The target is a DUF2867 domain-containing protein from Arcobacteraceae.

Target sequence: MKGICLSSIIYDSKVLEYIDRVDYTDSFETKVSSGETIKELYLELVNSKSKTTDFLMYIRNKIMSIFGVKTVDKNINDDFTVGSKIGLFKIYYISDTEIIAGEKDWHLDFCVSFFKKDDKVMLSTIVKYNNGFGKIYMNIIKPFHKLLVKNSLKKLNK

Starting minibinder: QLSPAEILAIQIALMRLVYAEIKKKEKELEEDPDNEEIKEEHQDLIDLLADLYYAFGQTVKNAN

Modelled complex:
């Protein structure tokens, strides 16, 4: 994926304040315009304009339904308050440099960290398995998750 | 609760869906052969199919 790099979680991220065990993690980063705020960049991230992204979201939702996992509806609003859902996930934390969002479910918990530093953003995903079903589910969904993240970050790349 | 056979069946269904999407991209490229966005999407789906094939193989190994 052009302009998208694998990265390690963590600069000064607060994400581990919101999830207490890391069973799986990934991080991807890209260059962005230095003039955009983290909220503007997050809104661009959660909006989809690609048929491939729509296909991947359809597949992800089908897998979630088959496994009896909560599906999430995309919510396009700009109410950046803790507890609100923007895009797919509930917002846990907002600052000028980081947005943390996630969900808790019976099979696994996850958080995402959207972190802005200089002319880069990094999207990190952290997963805690609550049981063996969650681990199996994650292994099936993981290739789709990675491509979804890469495609979403590609939209932000400058 | 899903059996190993049901997990394998789901994985096969996912590979078939991704393969069908790859074929759609190939038809789009026939109509617009120099479209770099479609070429990249096509390659991404090929790579996804390879990842699904690898995951399928791991499930088969673990079922024995």
């Amino acid at each position: 994926m052009k302009g998208i790099c694998l990265s390690s979680i963590i600069y000064d991220s607060k994400v581990l304040e919101y999830i207490d065990r890391v069973d799986y993690t990934d991080s991807f980063e890209t260059k962005v315009s230095s003039g955009e705020t983290i909220k503007e960049l997050y809104l661009e991230l959660v909006n989809s304009k690609s048929k491939t992204t729509d296909f991947l979201m359809y597949i992800r939702n089908k897998i979630m339904s088959i496994f009896g996992v909560k599906t999430v509806d995309k919510n396009i609003n700009d109410d950046f308050t803790v507890g609100s859902k923007i895009g797919l996930f509930k917002i846990y934390y907002i600052s000028d440099t980081e947005i943390i969002a996630g969900e808790k479910d019976w099979h696994l918990d996850f958080c995402v960290s959207f972190f802005k530093k200089d002319d880069k953003v990094m999207l990190s995903t952290i997963v805690k398995y609550n049981n063996g079903f969650g681990k199996i589910y994650m292994n099936i969904i993981k290739p789709f998750h990675k491509l979804l993240v890469k495609n979403s970050l590609k939209k932000l790349n400058k | 609760q899903l059996s190993p056979a049901e997990i394998l069946a789901i994985q096969i269904a996912l590979m078939r869906l991704v393969y069908a999407e790859i074929k759609k991209k190939e038809k789009e490229l026939e109509e617009d052969p120099d479209n770099e966005e479609i070429k990249e999407e096509h390659q991404d789906l090929i790579d996804l199919l390879a990842d699904l094939y690898y995951a399928f193989g791991q499930t088969v190994k673990n079922a024995n």

All structures and binding effects here are computed estimates, untested by experiment.

The binder's E21 touches the target's F55, L48 rests on target P143, F144 and L147, and V60 has no steady partner. Is a candidate with E21K, L48F and V60F predicted to be at least as good as the starting design? No, it falls short. The pose changes: K21 loses contact, F48 meets target L56 and R60, and F60 finds target W106, H107 and F133. The new aromatic rings may favor this other arrangement.

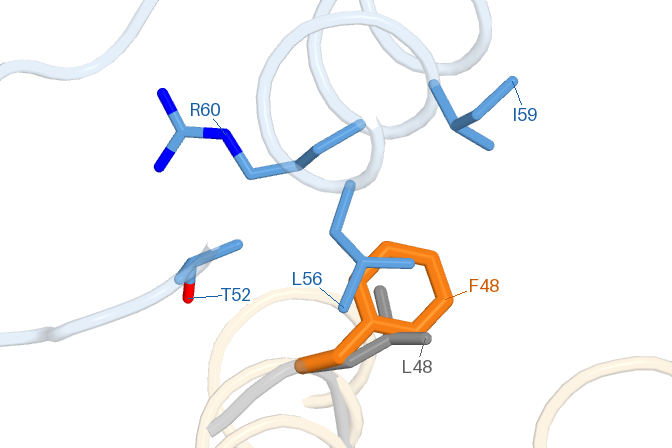
L48F near target T52, L56, I59 and R60, with the old binder laid onto the new pose (old side chain gray, new orange, target blue). Here and below, any dashes link polar atoms that lie close in one sampled model; the description keeps to bonds found in a majority of the models.

The binder's L2, in a loop, touches the target's F67, while I38 makes no lasting contact. Do L2M and I38L push predicted affinity up or down? Up, and this candidate becomes the current lead. L38 stays out of contact, but M2 reaches both F67 and F133 on the target. Long, flexible methionine probably suits the space between the two rings.

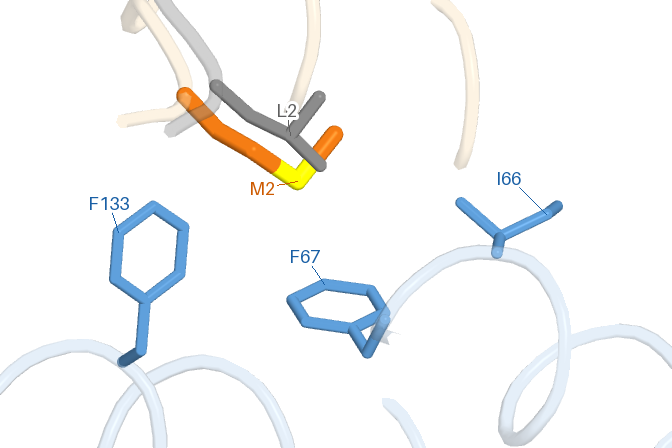
L2M beside target I66, F67 and F133.

The binder's L17 and D51 touch target I59 and P143, respectively, and E40 forms a salt bridge with target K154. With L17H, E40M and D51L, is modeled binding tighter or looser than the current lead's? Much looser, with no reliable placement. Putting polar histidine against a greasy surface and removing a charge pair could both contribute.

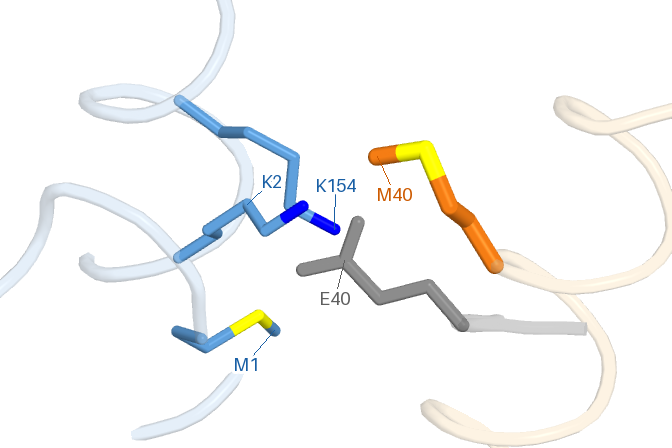
E40M near target M1, K2 and K154.

Besides M2 at the two target rings, the binder has L48 and L52 sharing the target's P143 and F144. Would M2L, L48I and L52F make a stronger or weaker binder in the model? Far weaker, and its position becomes uncertain. All three remain hydrophobic, which suggests that shape matters too.

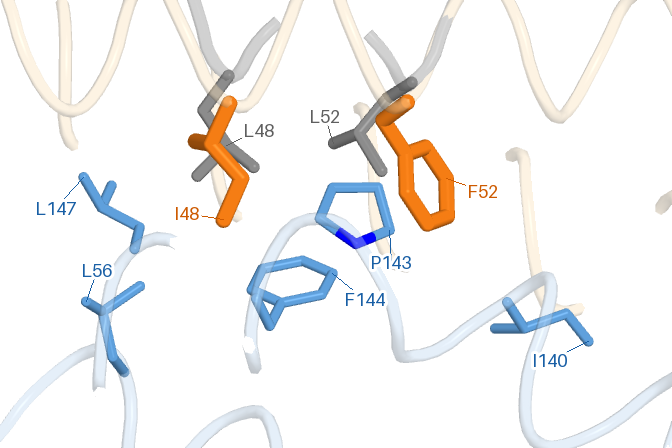
L48I and L52F among target L56, I140, P143, F144 and L147.

Another candidate pairs M2L with L8I and E37D, two swaps at positions without steady target contact. Is it expected to bind worse? Yes, worse. Although binder E41 gains a hydrogen bond to target T52, L2 keeps only target F67. Losing F133 is the likeliest cost.

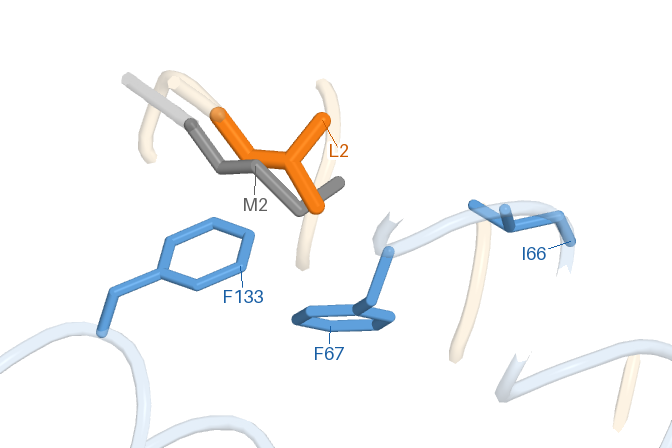
M2L beside target I66, F67 and F133.

The binder's K25 and E41 graze target T52, and L52 lies on target P143 and F144. Do K25R, E41L and L52Y at least match the current lead's predicted binding? No, they fall far short, leaving no dependable pose. Tyrosine may be too bulky at position 52, though the other swaps could share the blame.

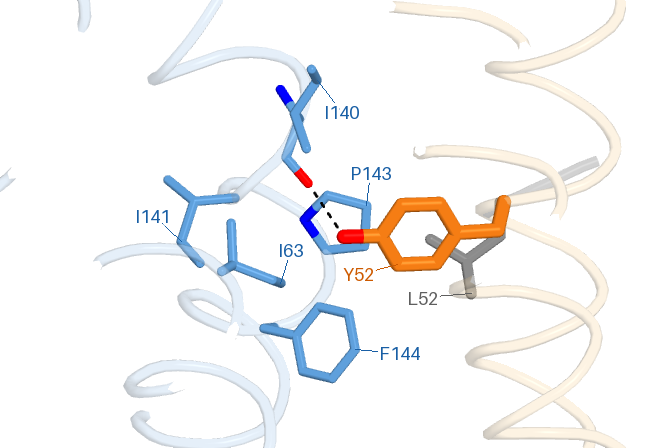
L52Y among target I63, I140, I141, P143 and F144.

Do E40I and L52G, which replace the binder's partners for target K154 and for P143 and F144, raise or lower computed affinity? They lower it. I40 only brushes K154 and G52 only brushes P143, although binder I7 gains target I140. The lost salt bridge and hydrophobic cover probably matter, and glycine can also destabilize a helix.

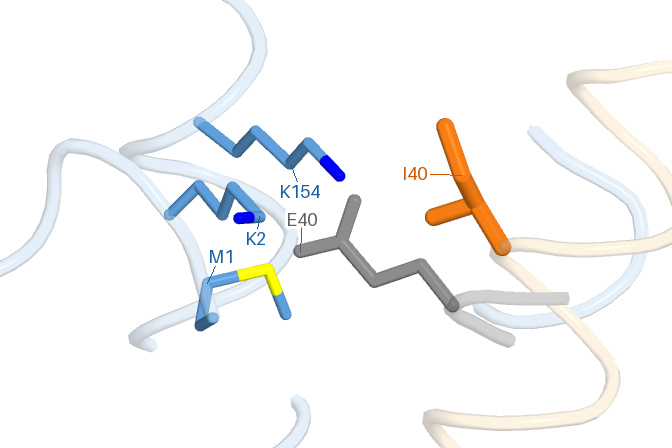
E40I near target M1, K2 and K154.

On the binder's first helix, I7 touches target I136, and L14 touches target I63 and F144. Is a candidate with I7V and L14N predicted to hold tighter or looser? Tighter, so both swaps enter the current lead. V7 meets target I140 instead, while N14 keeps leucine's partners. Slightly smaller side chains might seat the helix better, but the contacts do not explain why a polar residue suits this greasy spot.

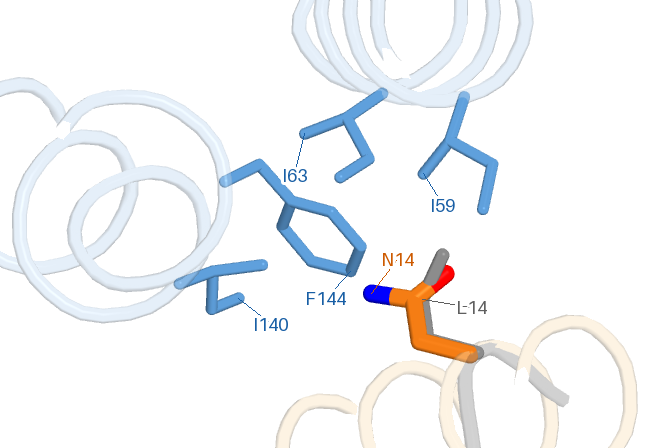
L14N among target I59, I63, I140 and F144.

Neither the binder's loop residue N35 nor Y53 on its second helix steadily contacts the target. Would N35D and Y53E strengthen or weaken modeled binding? Neither; it is comparable, and the current lead stays. The new acids also lack partners, which probably explains the indifference.

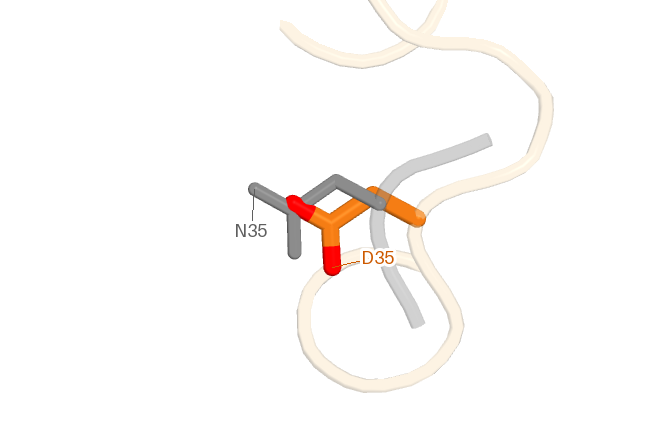
N35D, with no target residue close enough to draw.

The binder's N14 sits against target I63 and F144, and K25 skims target K51 and T52. Are N14W and K25Y predicted to make binding worse? Yes, far worse. W14 keeps both partners, and Y25 and E41 hydrogen-bond to target T52, but binder V18 loses F144. The large tryptophan may wedge the surfaces apart.

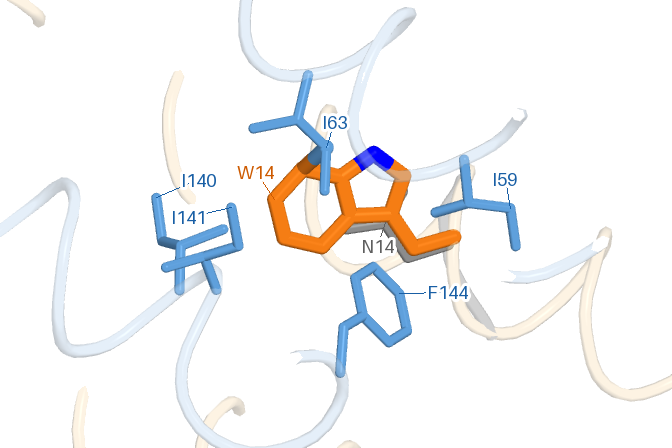
N14W among target I59, I63, I140, I141 and F144.

Along the binder's second helix, E40 pairs with target K154, E41 grazes target T52, and D44 touches target L147. Does a candidate with E40W, E41D and D44M reach the bar set by the current lead? No, it is predicted to fall below it. W40 and M44 keep the old partners and add target M1, and D41 hydrogen-bonds to T52. However, the salt bridge goes and binder N14 loses target I63, losses that apparently outweigh the additions.

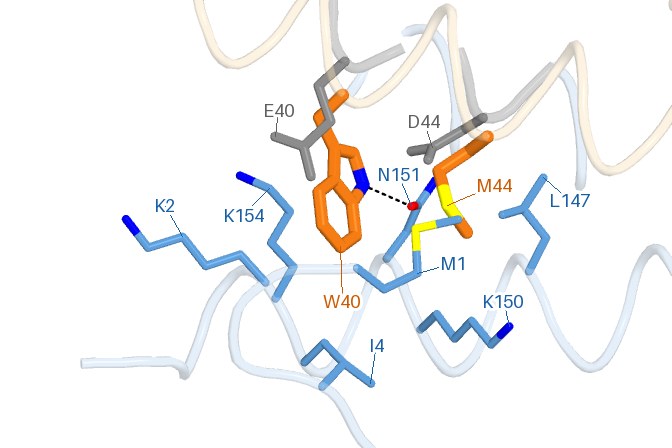
D44M and E40W near target M1, K2, I4, L147, K150, N151 and K154.

Which way do N14D and E41L move predicted affinity, given that N14 touches target I63 and F144 and E41 grazes target T52? Sharply down. L41 rests on T52, but D14 keeps only F144, which binder V18 loses. Burying a charge among hydrophobic residues is probably costly, though E41L may also hurt.

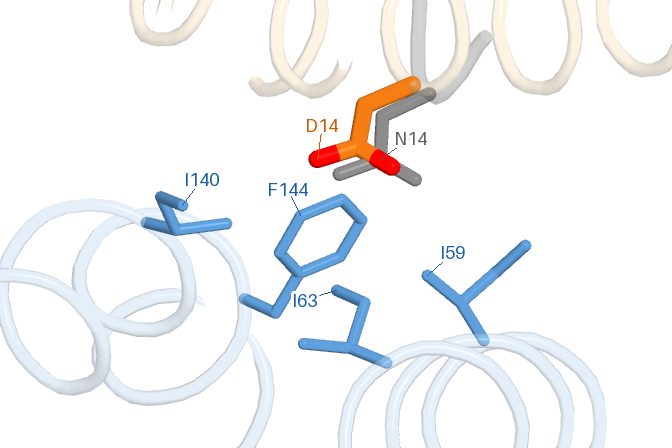
N14D among target I59, I63, I140 and F144.

The binder's V18 spans target F55 and F144, and E21 also leans on F55. Do V18A and E21D give a tighter or looser modeled complex? Much looser, without a credible pose. Both swaps shorten side chains, plausibly leaving F55 poorly covered.

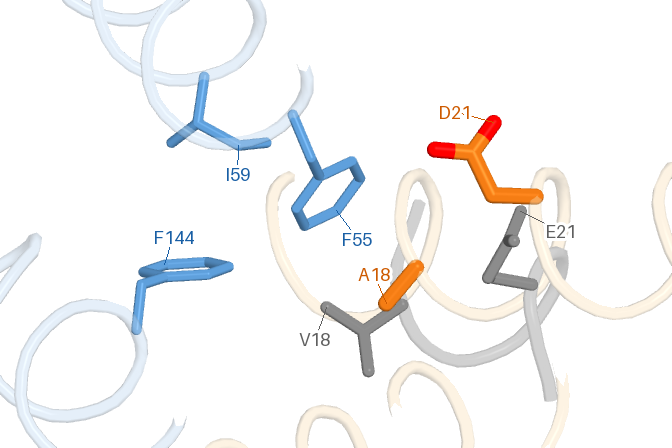
V18A and E21D near target F55, I59 and F144.

The binder's D51 just brushes target P143, while N35 and G57 have no steady partners. Are N35D, D51E and G57Q expected to yield a stronger or weaker binder? Stronger, and all three join the current lead. D35 and Q57 make no contact and N14 loses target I63, but E51 settles on P143 and forms a salt bridge with target K146. Glutamate's extra carbon likely supplies the reach, and replacing glycine may steady the helix.

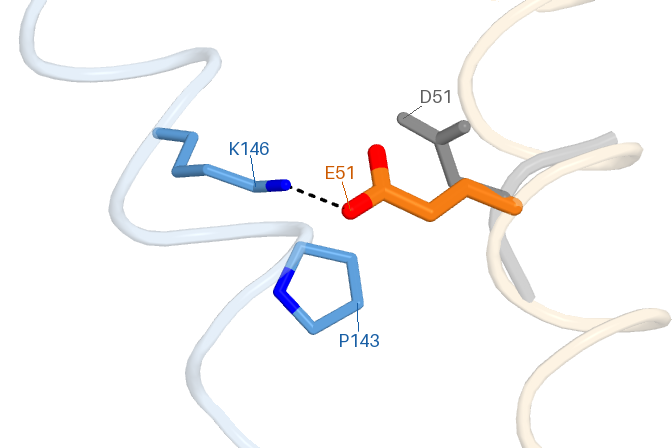
D51E beside target P143 and K146.

The binder's K25 skims target K51 and T52, and I46 has no lasting contact. Will K25L and I46K worsen predicted binding? No, it is about equal, and the current lead is kept. Neither new residue engages the target, so the light touch of K25 seems dispensable.

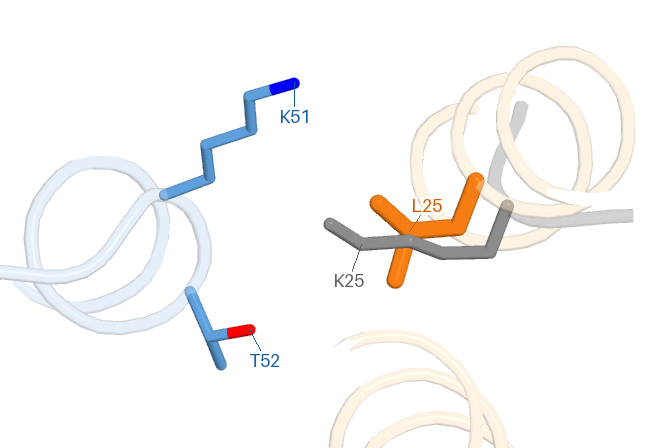
K25L near target K51 and T52.

The binder's N14 now touches only target F144, and E51 holds target P143 and K146. Does reverting them with N14L and E51D match the current lead in the model? No, it falls short. L14 regains target I63, but D51 keeps only P143. The broken salt bridge is a likely cause, though the two swaps cannot be separated.

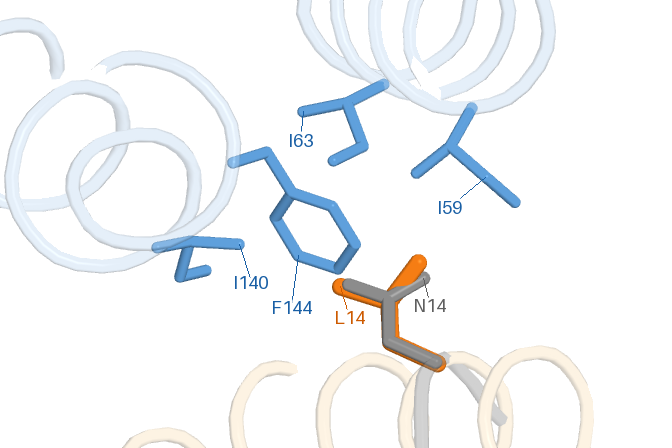
N14L among target I59, I63, I140 and F144.

The binder's E41 rests on target T52, and L48 on target P143, F144 and L147. Do E41L and L48M send computed affinity up or down? Far down. Both keep their partners, yet binder L45 loses target F55. A shift in packing may be responsible, but the contacts hardly explain so large a drop.

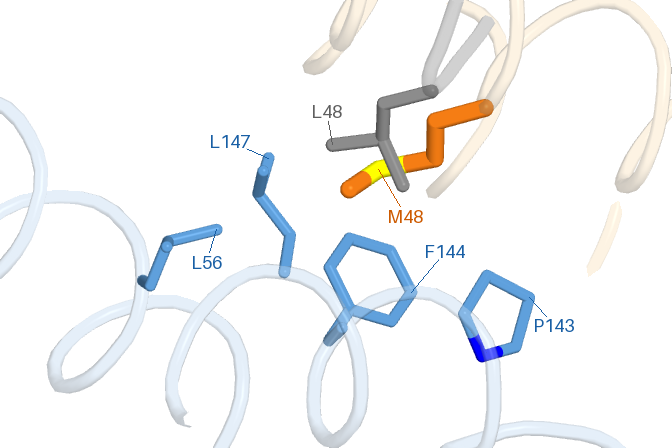
L48M among target L56, P143, F144 and L147.

With M2 on target F67 and F133, and E51 on target P143 and K146, do M2L and E51D tighten or loosen predicted binding? They loosen it. L2 loses F133 and D51 has no steady contact, again suggesting that both positions benefit from reach.

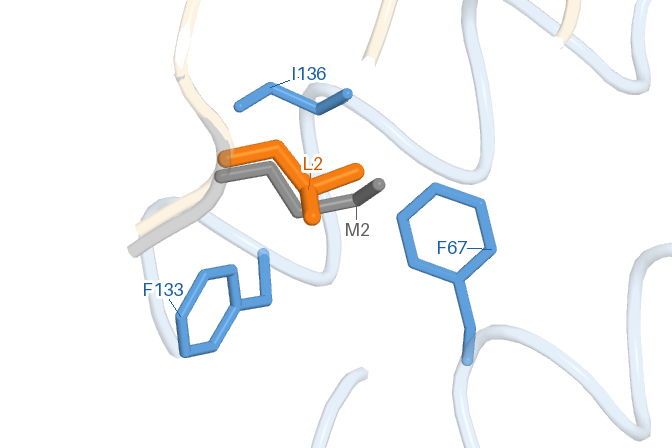
M2L beside target F67, F133 and I136.

Would M2K and L52W, replacing binder residues that cover target F67 and F133 and target P143 and F144, give stronger or weaker modeled binding? Far weaker, with no trustworthy placement. Lysine brings charge to an aromatic patch, and tryptophan probably crowds position 52, where every aromatic tried has accompanied an uncertain pose.

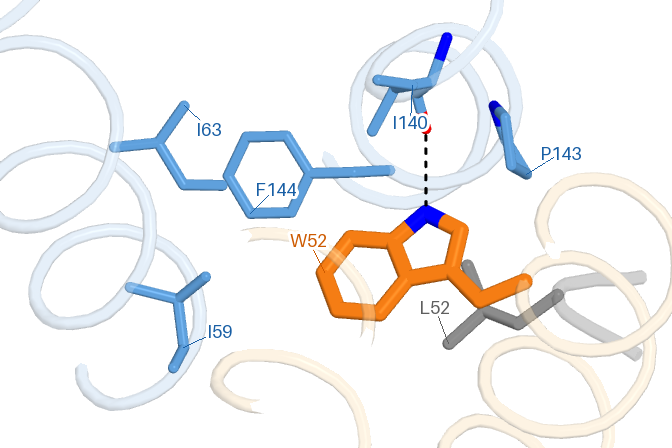
L52W among target I59, I63, I140, P143 and F144.

The best design carries L2M, I7V, L14N, N35D, I38L, D51E and G57Q. It is predicted to bind far better than the start, with a confidently modeled interface.

Final sequence: QMSPAEVLAIQIANMRLVYAEIKKKEKELEEDPDDEELKEEHQDLIDLLAELYYAFQQTVKNAN

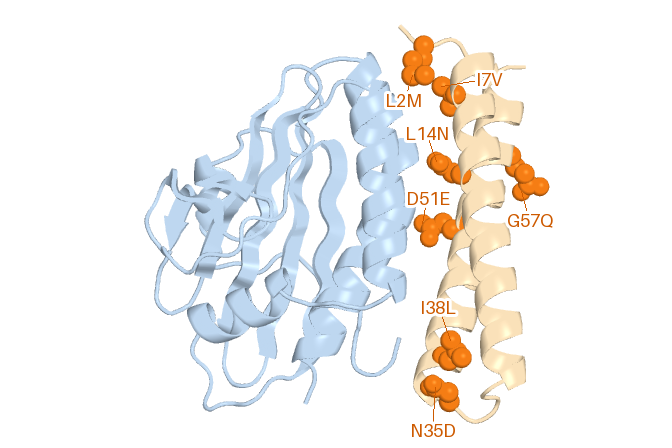
The final complex, with the target pale blue, the binder pale orange and side chains that differ from the start as orange spheres.

The predictions favor a binder that covers the target's hydrophobic helices with moderately sized side chains. Binder L17, V18, E21 and L45 surround target F55, while L48 and L52 cover target P143 and F144, with L48 and D44 also touching L147. Binder I10 meets target F67 and I140, M2 spans target F67 and F133, and Q1 hydrogen-bonds to the F133 backbone. Position 14 does best with compact, uncharged asparagine, in company with V7. Glutamates at binder positions 40 and 51 pair with target K154 and K146, and E41 lies against target T52.

The models disfavor candidates with aromatics at binder positions 48 or 52, glycine at 52, tryptophan or aspartate at 14, leucine at 41, shorter side chains at 2, 18, 21 or 51, or no acid at 40. Because the swaps always come in groups, these preferences for individual positions remain inferences.